Redesigning a minibinder against a ubiquinol-cytochrome C chaperone

A tyrosine stood out at this binding site, offering a broad ring to lean on and a hydroxyl for hydrogen bonding. It lay on a largely helical face of the target, a ubiquinol-cytochrome C chaperone from a Pseudomonadota bacterium (the sequence may be one domain of it). All structures and changes in binding described here were computed, not measured.

Target sequence: MLTWLRARSRSGRTAAELYGSIVTAARREIFYSELGVPDTPDGRFAMLALHMYLVLERLQEEGPEGQKLSRALVERFVTDIDDCMRELGVGDLTVPRKVKKAAGALYDWSAQFRQAKTAGGETALADAVKRCLLPPEADSRAPKVLATYICEEERRFREHPATALLAGKIAFSAVDLGPEFTDAHRARLDP

Starting binder, 64 residues: NSDEEFERALDVAADVLDNPDEISEDEVRDAFRFFRRVFDRVSDPQQRIISALALLVARRVLRR

The two are predicted to dock like this:
């Protein structure tokens, strides 16, 4: 077997492990039940894409091996989206429209998040989160909680060892709801 | 710049959806080649994800 083929196979397995961790993190109930992200395909896509961004921004720093893994990871993401649409029975003529809508939303909120972080840090990011990701009826504290989570995870990933990352070993921290959520959140998580 | 090229390519994809008789197969193939180049070469997460989504669109359109 050629060394090149083995390298592609290893990158694919590593990407699968990263993607599994990303999906698991994005599916945590807390985003939907406590923070009010809509539990719909659009809201689930937004959470998945958000967690993809955290990992992809970190991989950006890792040169050619990071880029190879980044491509493999995004390929798995798109494959999963395509598979989900087929399972839902979305027709071939409808898929392009739904994907265009999702890409437009992703372009818009990711650009707003980038601008917010550059211009006004966590407070500006909370405002962008409120505008882009949360419905009007979400708890008024939810934008700040989610913005803090995003900023904390960006910092943690910046410090994450490159060797572990490139081996597919990542973890996401728990979402810190703060004092006012804590009793309700604890009751729900303590079965 | 690359953001303007990217948005123009998204407009081509939208035109396929809205006006399929007015967009040629060659135009879709040109968009596919563009998004393939972006996907392979960029490190920016936004452009990489969105170019991959656009490739999905183009692939579905060309397989009709």
């Amino acid at each position: 077997m050629l060394t090149w083929l083995r390298a592609r196979s290893r990158s694919g397995r590593t990407a699968a492990e990263l993607y599994g961790s990303i999906v698991t993190a994005a599916r945590r109930e807390i985003f939907y039940s406590e923070l009010g992200v809509p539990d719909t395909p659009d809201g689930r896509f937004a959470m998945l894409a958000l967690h993809m961004y955290l990992v992809l921004e970190r991989l950006q720093e890792e040169g050619p091996e990071g880029q190879k893994l980044s491509r493999a990871l995004v390929e798995r993401f798109v494959t999963d989206i395509d598979d989900c649409m087929r399972e839902l029975g979305v027709g071939d003529l409808t898929v392009p429209r739904k994907v265009k809508k999702a890409a437009g939303a992703l372009y818009d909120w990711s650009a707003q998040f980038r601008q917010a972080k550059t211009a006004g840090g966590e407070t500006a990011l909370a405002d962008a989160v409120k505008r882009c990701l949360l419905p009007p009826e979400a708890d008024s504290r939810a934008p700040k909680v989610l913005a803090t989570y995003i900023c904390e995870e960006e910092r943690r990933f910046r410090e994450h060892p490159a060797t572990a990352l490139l081996a597919g070993k990542i973890a996401f921290s728990a979402v810190d709801l703060g004092p006012e959520f804590t009793d309700a959140h604890r009751a729900r998580l303590d079965p | 710049n690359s953001d303007e090229e990217f948005e123009r390519a998204l407009d081509v994809a939208a035109d396929v959806l809205d006006n399929p008789d007015e967009i040629s197969e060659d135009e879709v193939r040109d968009a596919f080649r563009f998004f393939r180049r972006v996907f392979d070469r960029v490190s920016d997460p936004q452009q990489r994800i969105i170019s991959a989504l656009a490739l999905l669109v183009a692939r579905r359109v060309l397989r009709r």

The tyrosine was the target's Y107, touched by the binder's F6, E7, Q46 and I50. Most of the interface came from the binder's third helix, which laid P45, I49, I50, L53, L56 and V57 against a mainly nonpolar surface. Near its ends, binder R48 hydrogen-bonded to target Q67 and S70, and binder R60 formed salt bridges with target D82 and D92.

All substitutions were in the binder. Each design was made from, and compared with, the best so far, called the reference. At first this was the starting binder.

1. After L53Q/V57I, the predicted affinity for the target was far lower. Both positions lay in the third helix, where L53 had rested on target V99 and A103, and V57 on target P96 and V99. The variant could not be placed on the target with confidence. Glutamine plausibly put an amide where nothing could hydrogen-bond to it, though the extra bulk of isoleucine may also have mattered.

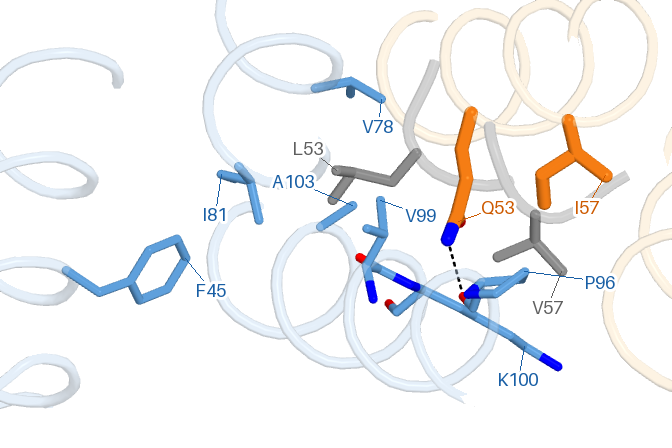
L53Q/V57I near target P96, V99 and A103, with old side chains in gray, new ones in orange and target residues in blue. The close-ups each come from a single predicted structure, whose polar contacts are dashed; the text follows the consensus of the predictions, so the two can differ.

2. Swapped into the reference, D44V/Q46L/L53Y severely impaired predicted binding. D44, in the loop before the third helix, had formed a salt bridge with target R114, which valine cannot do. Q46 had hydrogen-bonded to target S110 and the backbone of Y107, which leucine cannot do either. Tyrosine at 53 may have been too large for the space beside target V99 and A103. With no reliable pose, these explanations could not be separated.

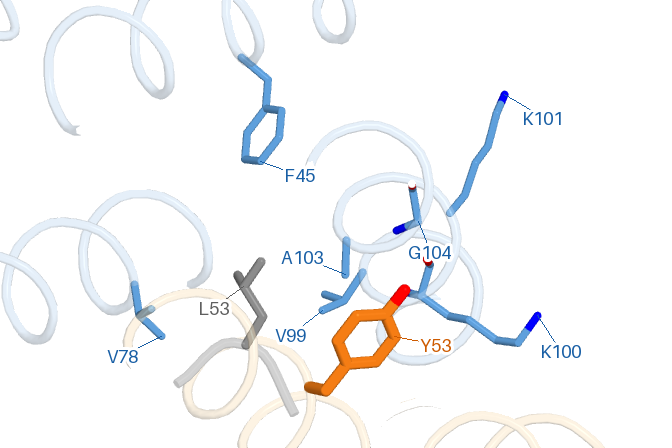
L53Y laid onto the earlier pose, near target V99, K100 and A103.

3. The L53I/L56A variant was predicted to be a far worse binder than the reference. Its position on the target was uncertain. Binder L56 had lain against target V78 and D82, and alanine would leave much of that space empty. Isoleucine at 53 kept the size and greasiness of leucine but branches closer to the backbone, so shape may have counted too.

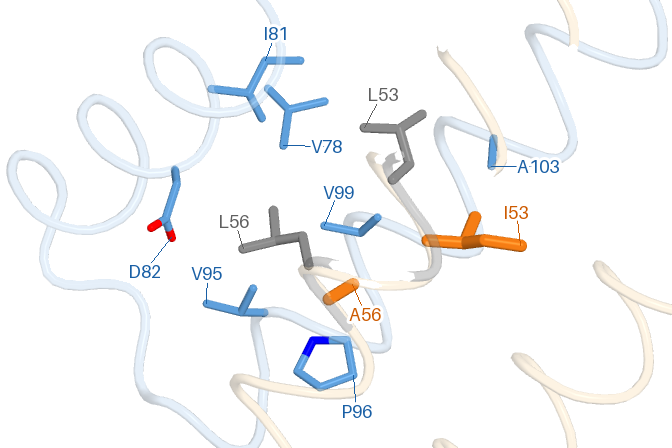
L53I/L56A laid onto the earlier pose, near target V78, D82, V99 and A103.

4. With L17Y/F39L/D44E, the expected affinity fell steeply. L17, in the first helix, had touched target P96 and K100, while F39, in the second, had covered target R71, V74 and E75. Tyrosine added bulk, leucine removed a flat ring, and glutamate kept the charge facing target R114 but lengthened its reach. No dependable complex emerged to show which mattered most.

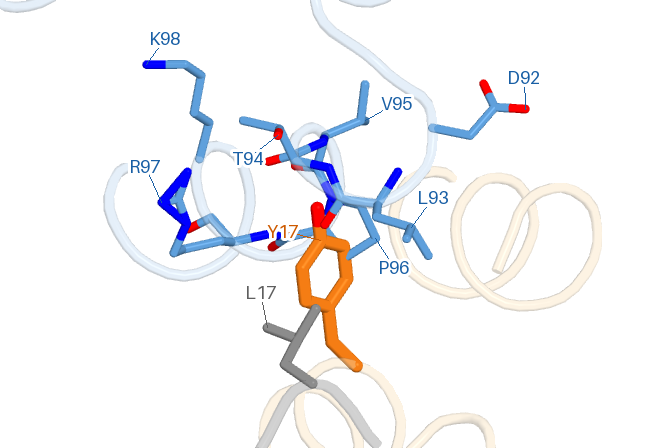
L17Y laid onto the earlier pose, near target V95, P96 and R97.

5. Introducing P45M/Q46L greatly weakened modelled binding. At the start of the third helix, M45 met the same target residues as the proline had: Y53, L56 and E57. L46 lost the glutamine's hydrogen bonds and only grazed target Y107 and S110. The binder shifted, and its E7, L17 and F39 lost hold of target Y107, K100 and R71, respectively. Replacing a compact, rigid proline may have unseated the helix, but neither substitution was tested alone.

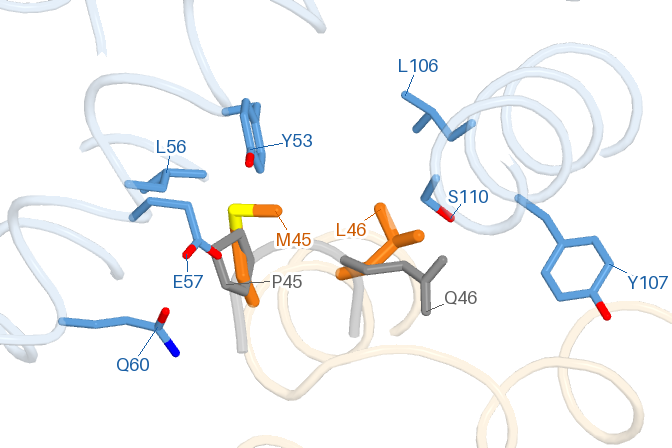
P45M/Q46L with target Y53, L56, E57, Y107 and S110.

6. The I50D/L53F variant was computed to bind far less well than the reference. No trustworthy pose was found. I50 had nestled against target A103, L106 and Y107, and burying a carboxylate there would probably be costly, since it must shed water without gaining a positive partner. Phenylalanine, one helical turn along, may also have crowded target V99 and A103.

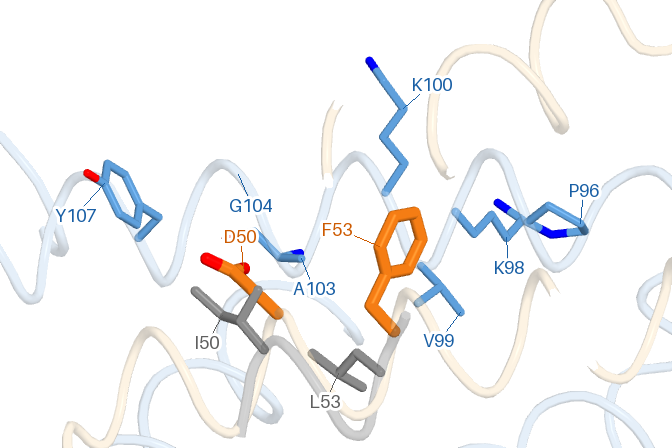
I50D/L53F laid onto the earlier pose, near target V99, A103 and Y107.

7. After L17R/R64E, the predicted affinity was about the same. R17 kept the leucine's contact with target P96 and also lay against R97, but brought positive charge close to target R97 and K100. Added contact and repulsion may have offset each other. At the binder's C-terminus, R64 had only brushed target L93, and E64 made no lasting contact. The reference was kept.

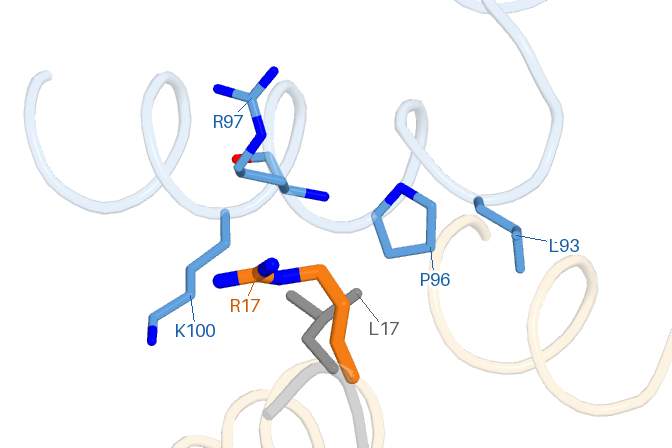
L17R with target P96, R97 and K100.

8. Placed in the reference, F39L/S43N impaired predicted binding. In the loop, N43 kept the serine's backbone hydrogen bond to target Q60 and added hydrogen bonds to the Q60 backbone and to Q67. L39, however, barely reached target R71 and lost V74 and E75. The likeliest reading was that the new polar contacts did not repay the loss of the ring's broad packing.

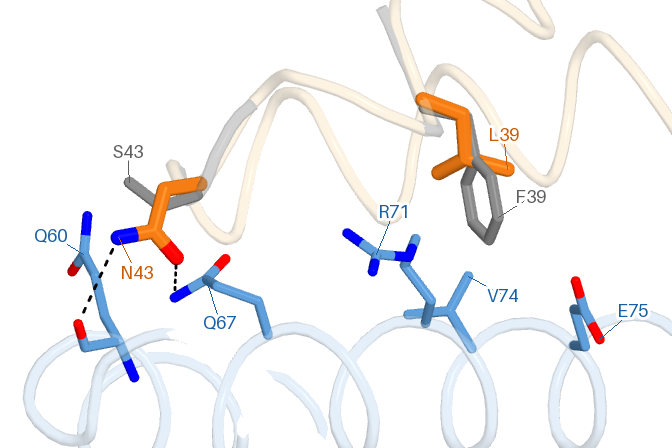
F39L/S43N with target Q60, Q67, R71, V74 and E75.

9. The A14D/D40T variant was predicted to be about as good a binder as the reference. In the first helix, A14 had scarcely touched target K100, whereas D14 formed a salt bridge with it. Such pairs often yield little at an interface edge, where water competes for both charges. T40 preserved the hydrogen bond to target R71, which used the backbone and so did not need aspartate. Neither substitution was kept.

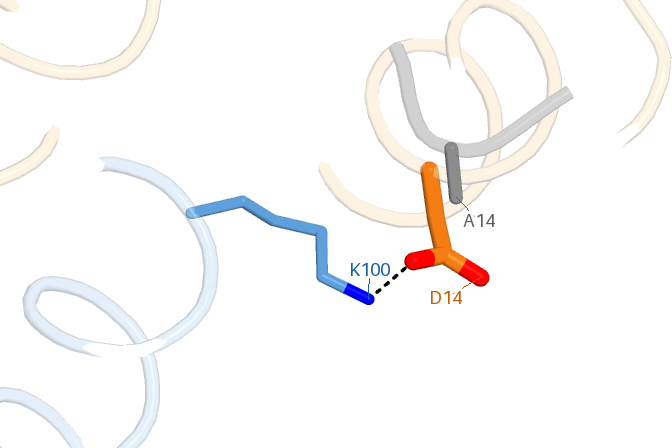
A14D with target K100.

10. Following E7H/V42Q, the computed affinity was essentially unchanged. H7 hydrogen-bonded to target Y107, as the glutamate had, and also packed against it. In the loop, Q42 gave up the valine's marginal contact with target Q67. These looked like minor exchanges at the rim, and the reference stood.

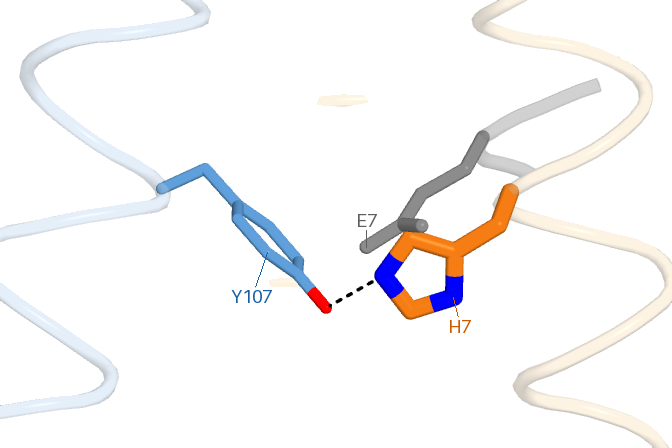
E7H with target Y107.

11. Built into the reference, A14Y/D44Q/V61W sharply reduced predicted binding. A14 had hardly met target K100, and V61, late in the third helix, had no steady contact. Both became large aromatics, which may not have fitted, while neutral glutamine at 44 could not keep the salt bridge to target R114. The pose was too uncertain to tell these effects apart.

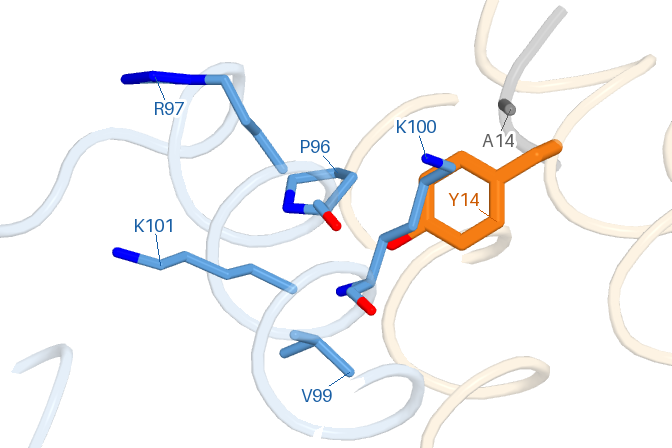
A14Y laid onto the earlier pose, near target P96, R97 and K100.

12. The F6P/L10K/A14Q variant was expected to bind about as well as the reference. None of the new first-helix residues held a steady target contact. Target Y107 lost its contacts with binder positions 6, 7 and 50, and target P96 exchanged binder L17 for P20. That so much could go at no clear cost suggested that the first helix contributed little. These substitutions were not carried forward.

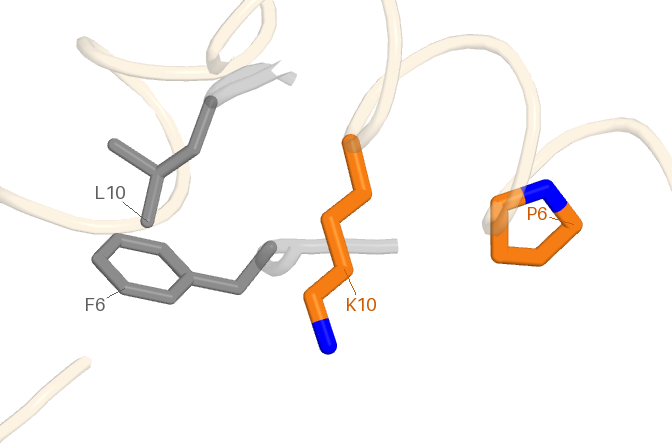
F6P/L10K, with the old binder laid onto the new pose and no target residue close enough to draw.

13. After V16I/L55I, the predicted affinity was higher. Neither position, in the first and third helices respectively, touched the target steadily before or after. Elsewhere, binder V61 gained a contact with target P96. The contacts did not really explain the gain, though altered packing within the binder may have adjusted how its helices sat. This design became the reference.

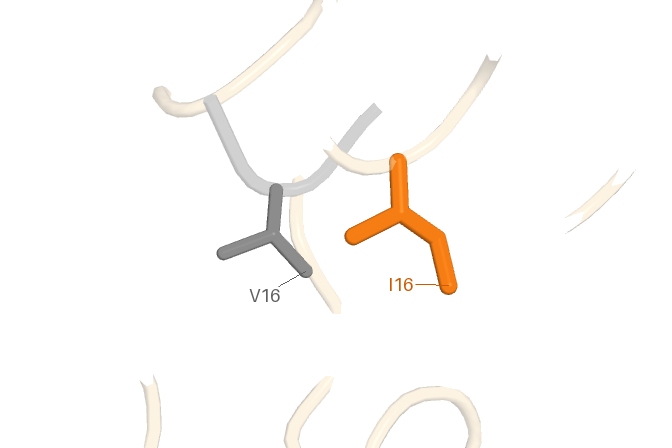
V16I, with no target residue close enough to draw.

14. Swapped into the new reference, L17D/R48S/L56I badly impaired modelled binding. The binder adopted a different pose. S48 still touched target R71 and V74, but lacked the arginine's hydrogen bonds to Q67 and S70. Binder position 56 moved from target V78 and D82 to T79 and V95, and position 17 from target K100 to V95 and P96. The long arginine may have helped hold the helix in register, although the other substitutions could also have moved it.

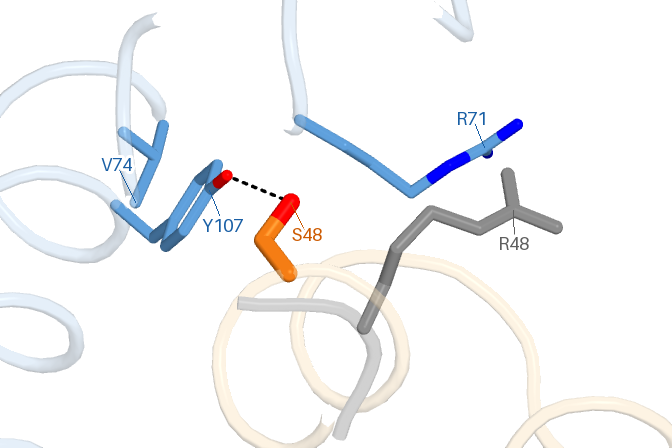
R48S near target R71, V74 and Y107, with the old binder laid onto the new pose.

15. The S43T/Q46L/I49M variant was predicted to be a better binder than the reference. T43 made a backbone hydrogen bond to target Q60 and packed against Q67 instead of Q60. L46 traded the glutamine's hydrogen bonds and its contact with target Y53 for packing on L106, Y107 and S110. M49 kept the isoleucine's contacts with target L56, F77 and L106 and also reached Y53 and V74, as suits a longer, flexible chain. Binder D40, A52 and L56 gained packing on target R71, V78 and V99, respectively, while binder E7 and L10 let go of Y107. Fuller nonpolar packing probably helped, but Q46L had also appeared in designs 2 and 5, so its value may have depended on its neighbours. All three substitutions were kept.

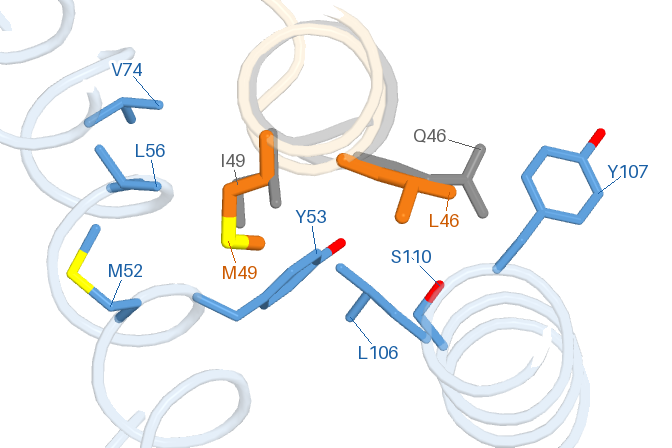
Q46L/I49M with target Y53, L56, V74, L106, Y107 and S110.

The best design overall was design 15, carrying V16I/S43T/Q46L/I49M/L55I. Its interface was modelled with confidence, and it was predicted to bind far better than the starting binder.

Final sequence: NSDEEFERALDVAADILDNPDEISEDEVRDAFRFFRRVFDRVTDPLQRMISALAILVARRVLRR

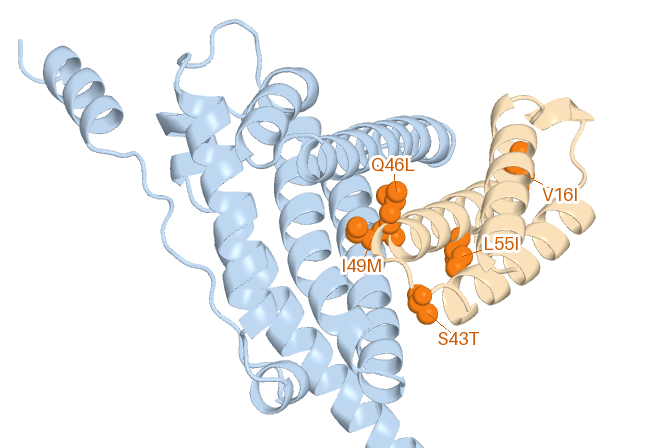
The final complex, with the target in pale blue, the binder in pale orange and side chains that differ from the start as orange spheres.

For this target, the predictions favored a closely fitted nonpolar face on the binder's third helix. That meant proline at 45, leucine at 46 together with methionine at 49, and isoleucine at 50, covering target Y53, L56, V74, F77, L106 and Y107. Further along, binder L53, L56 and V57 covered target V78, P96, V99 and A103. Every design that replaced binder L53 fared far worse, though each carried other substitutions.

Around this core, the predictions favored keeping binder F39 over target R71, V74 and E75, binder D44 opposite target R114, and binder R48 reaching target Q67 and S70. Binder R60 paired with target D82 and D92 in both the starting and final complexes but was never varied. Extra contacts from the first helix brought no evident benefit. The changes to avoid, judging from these combined substitutions, were polar or charged groups in the nonpolar core, aromatic bulk at binder position 53, and smaller side chains at binder positions 39, 48 and 56.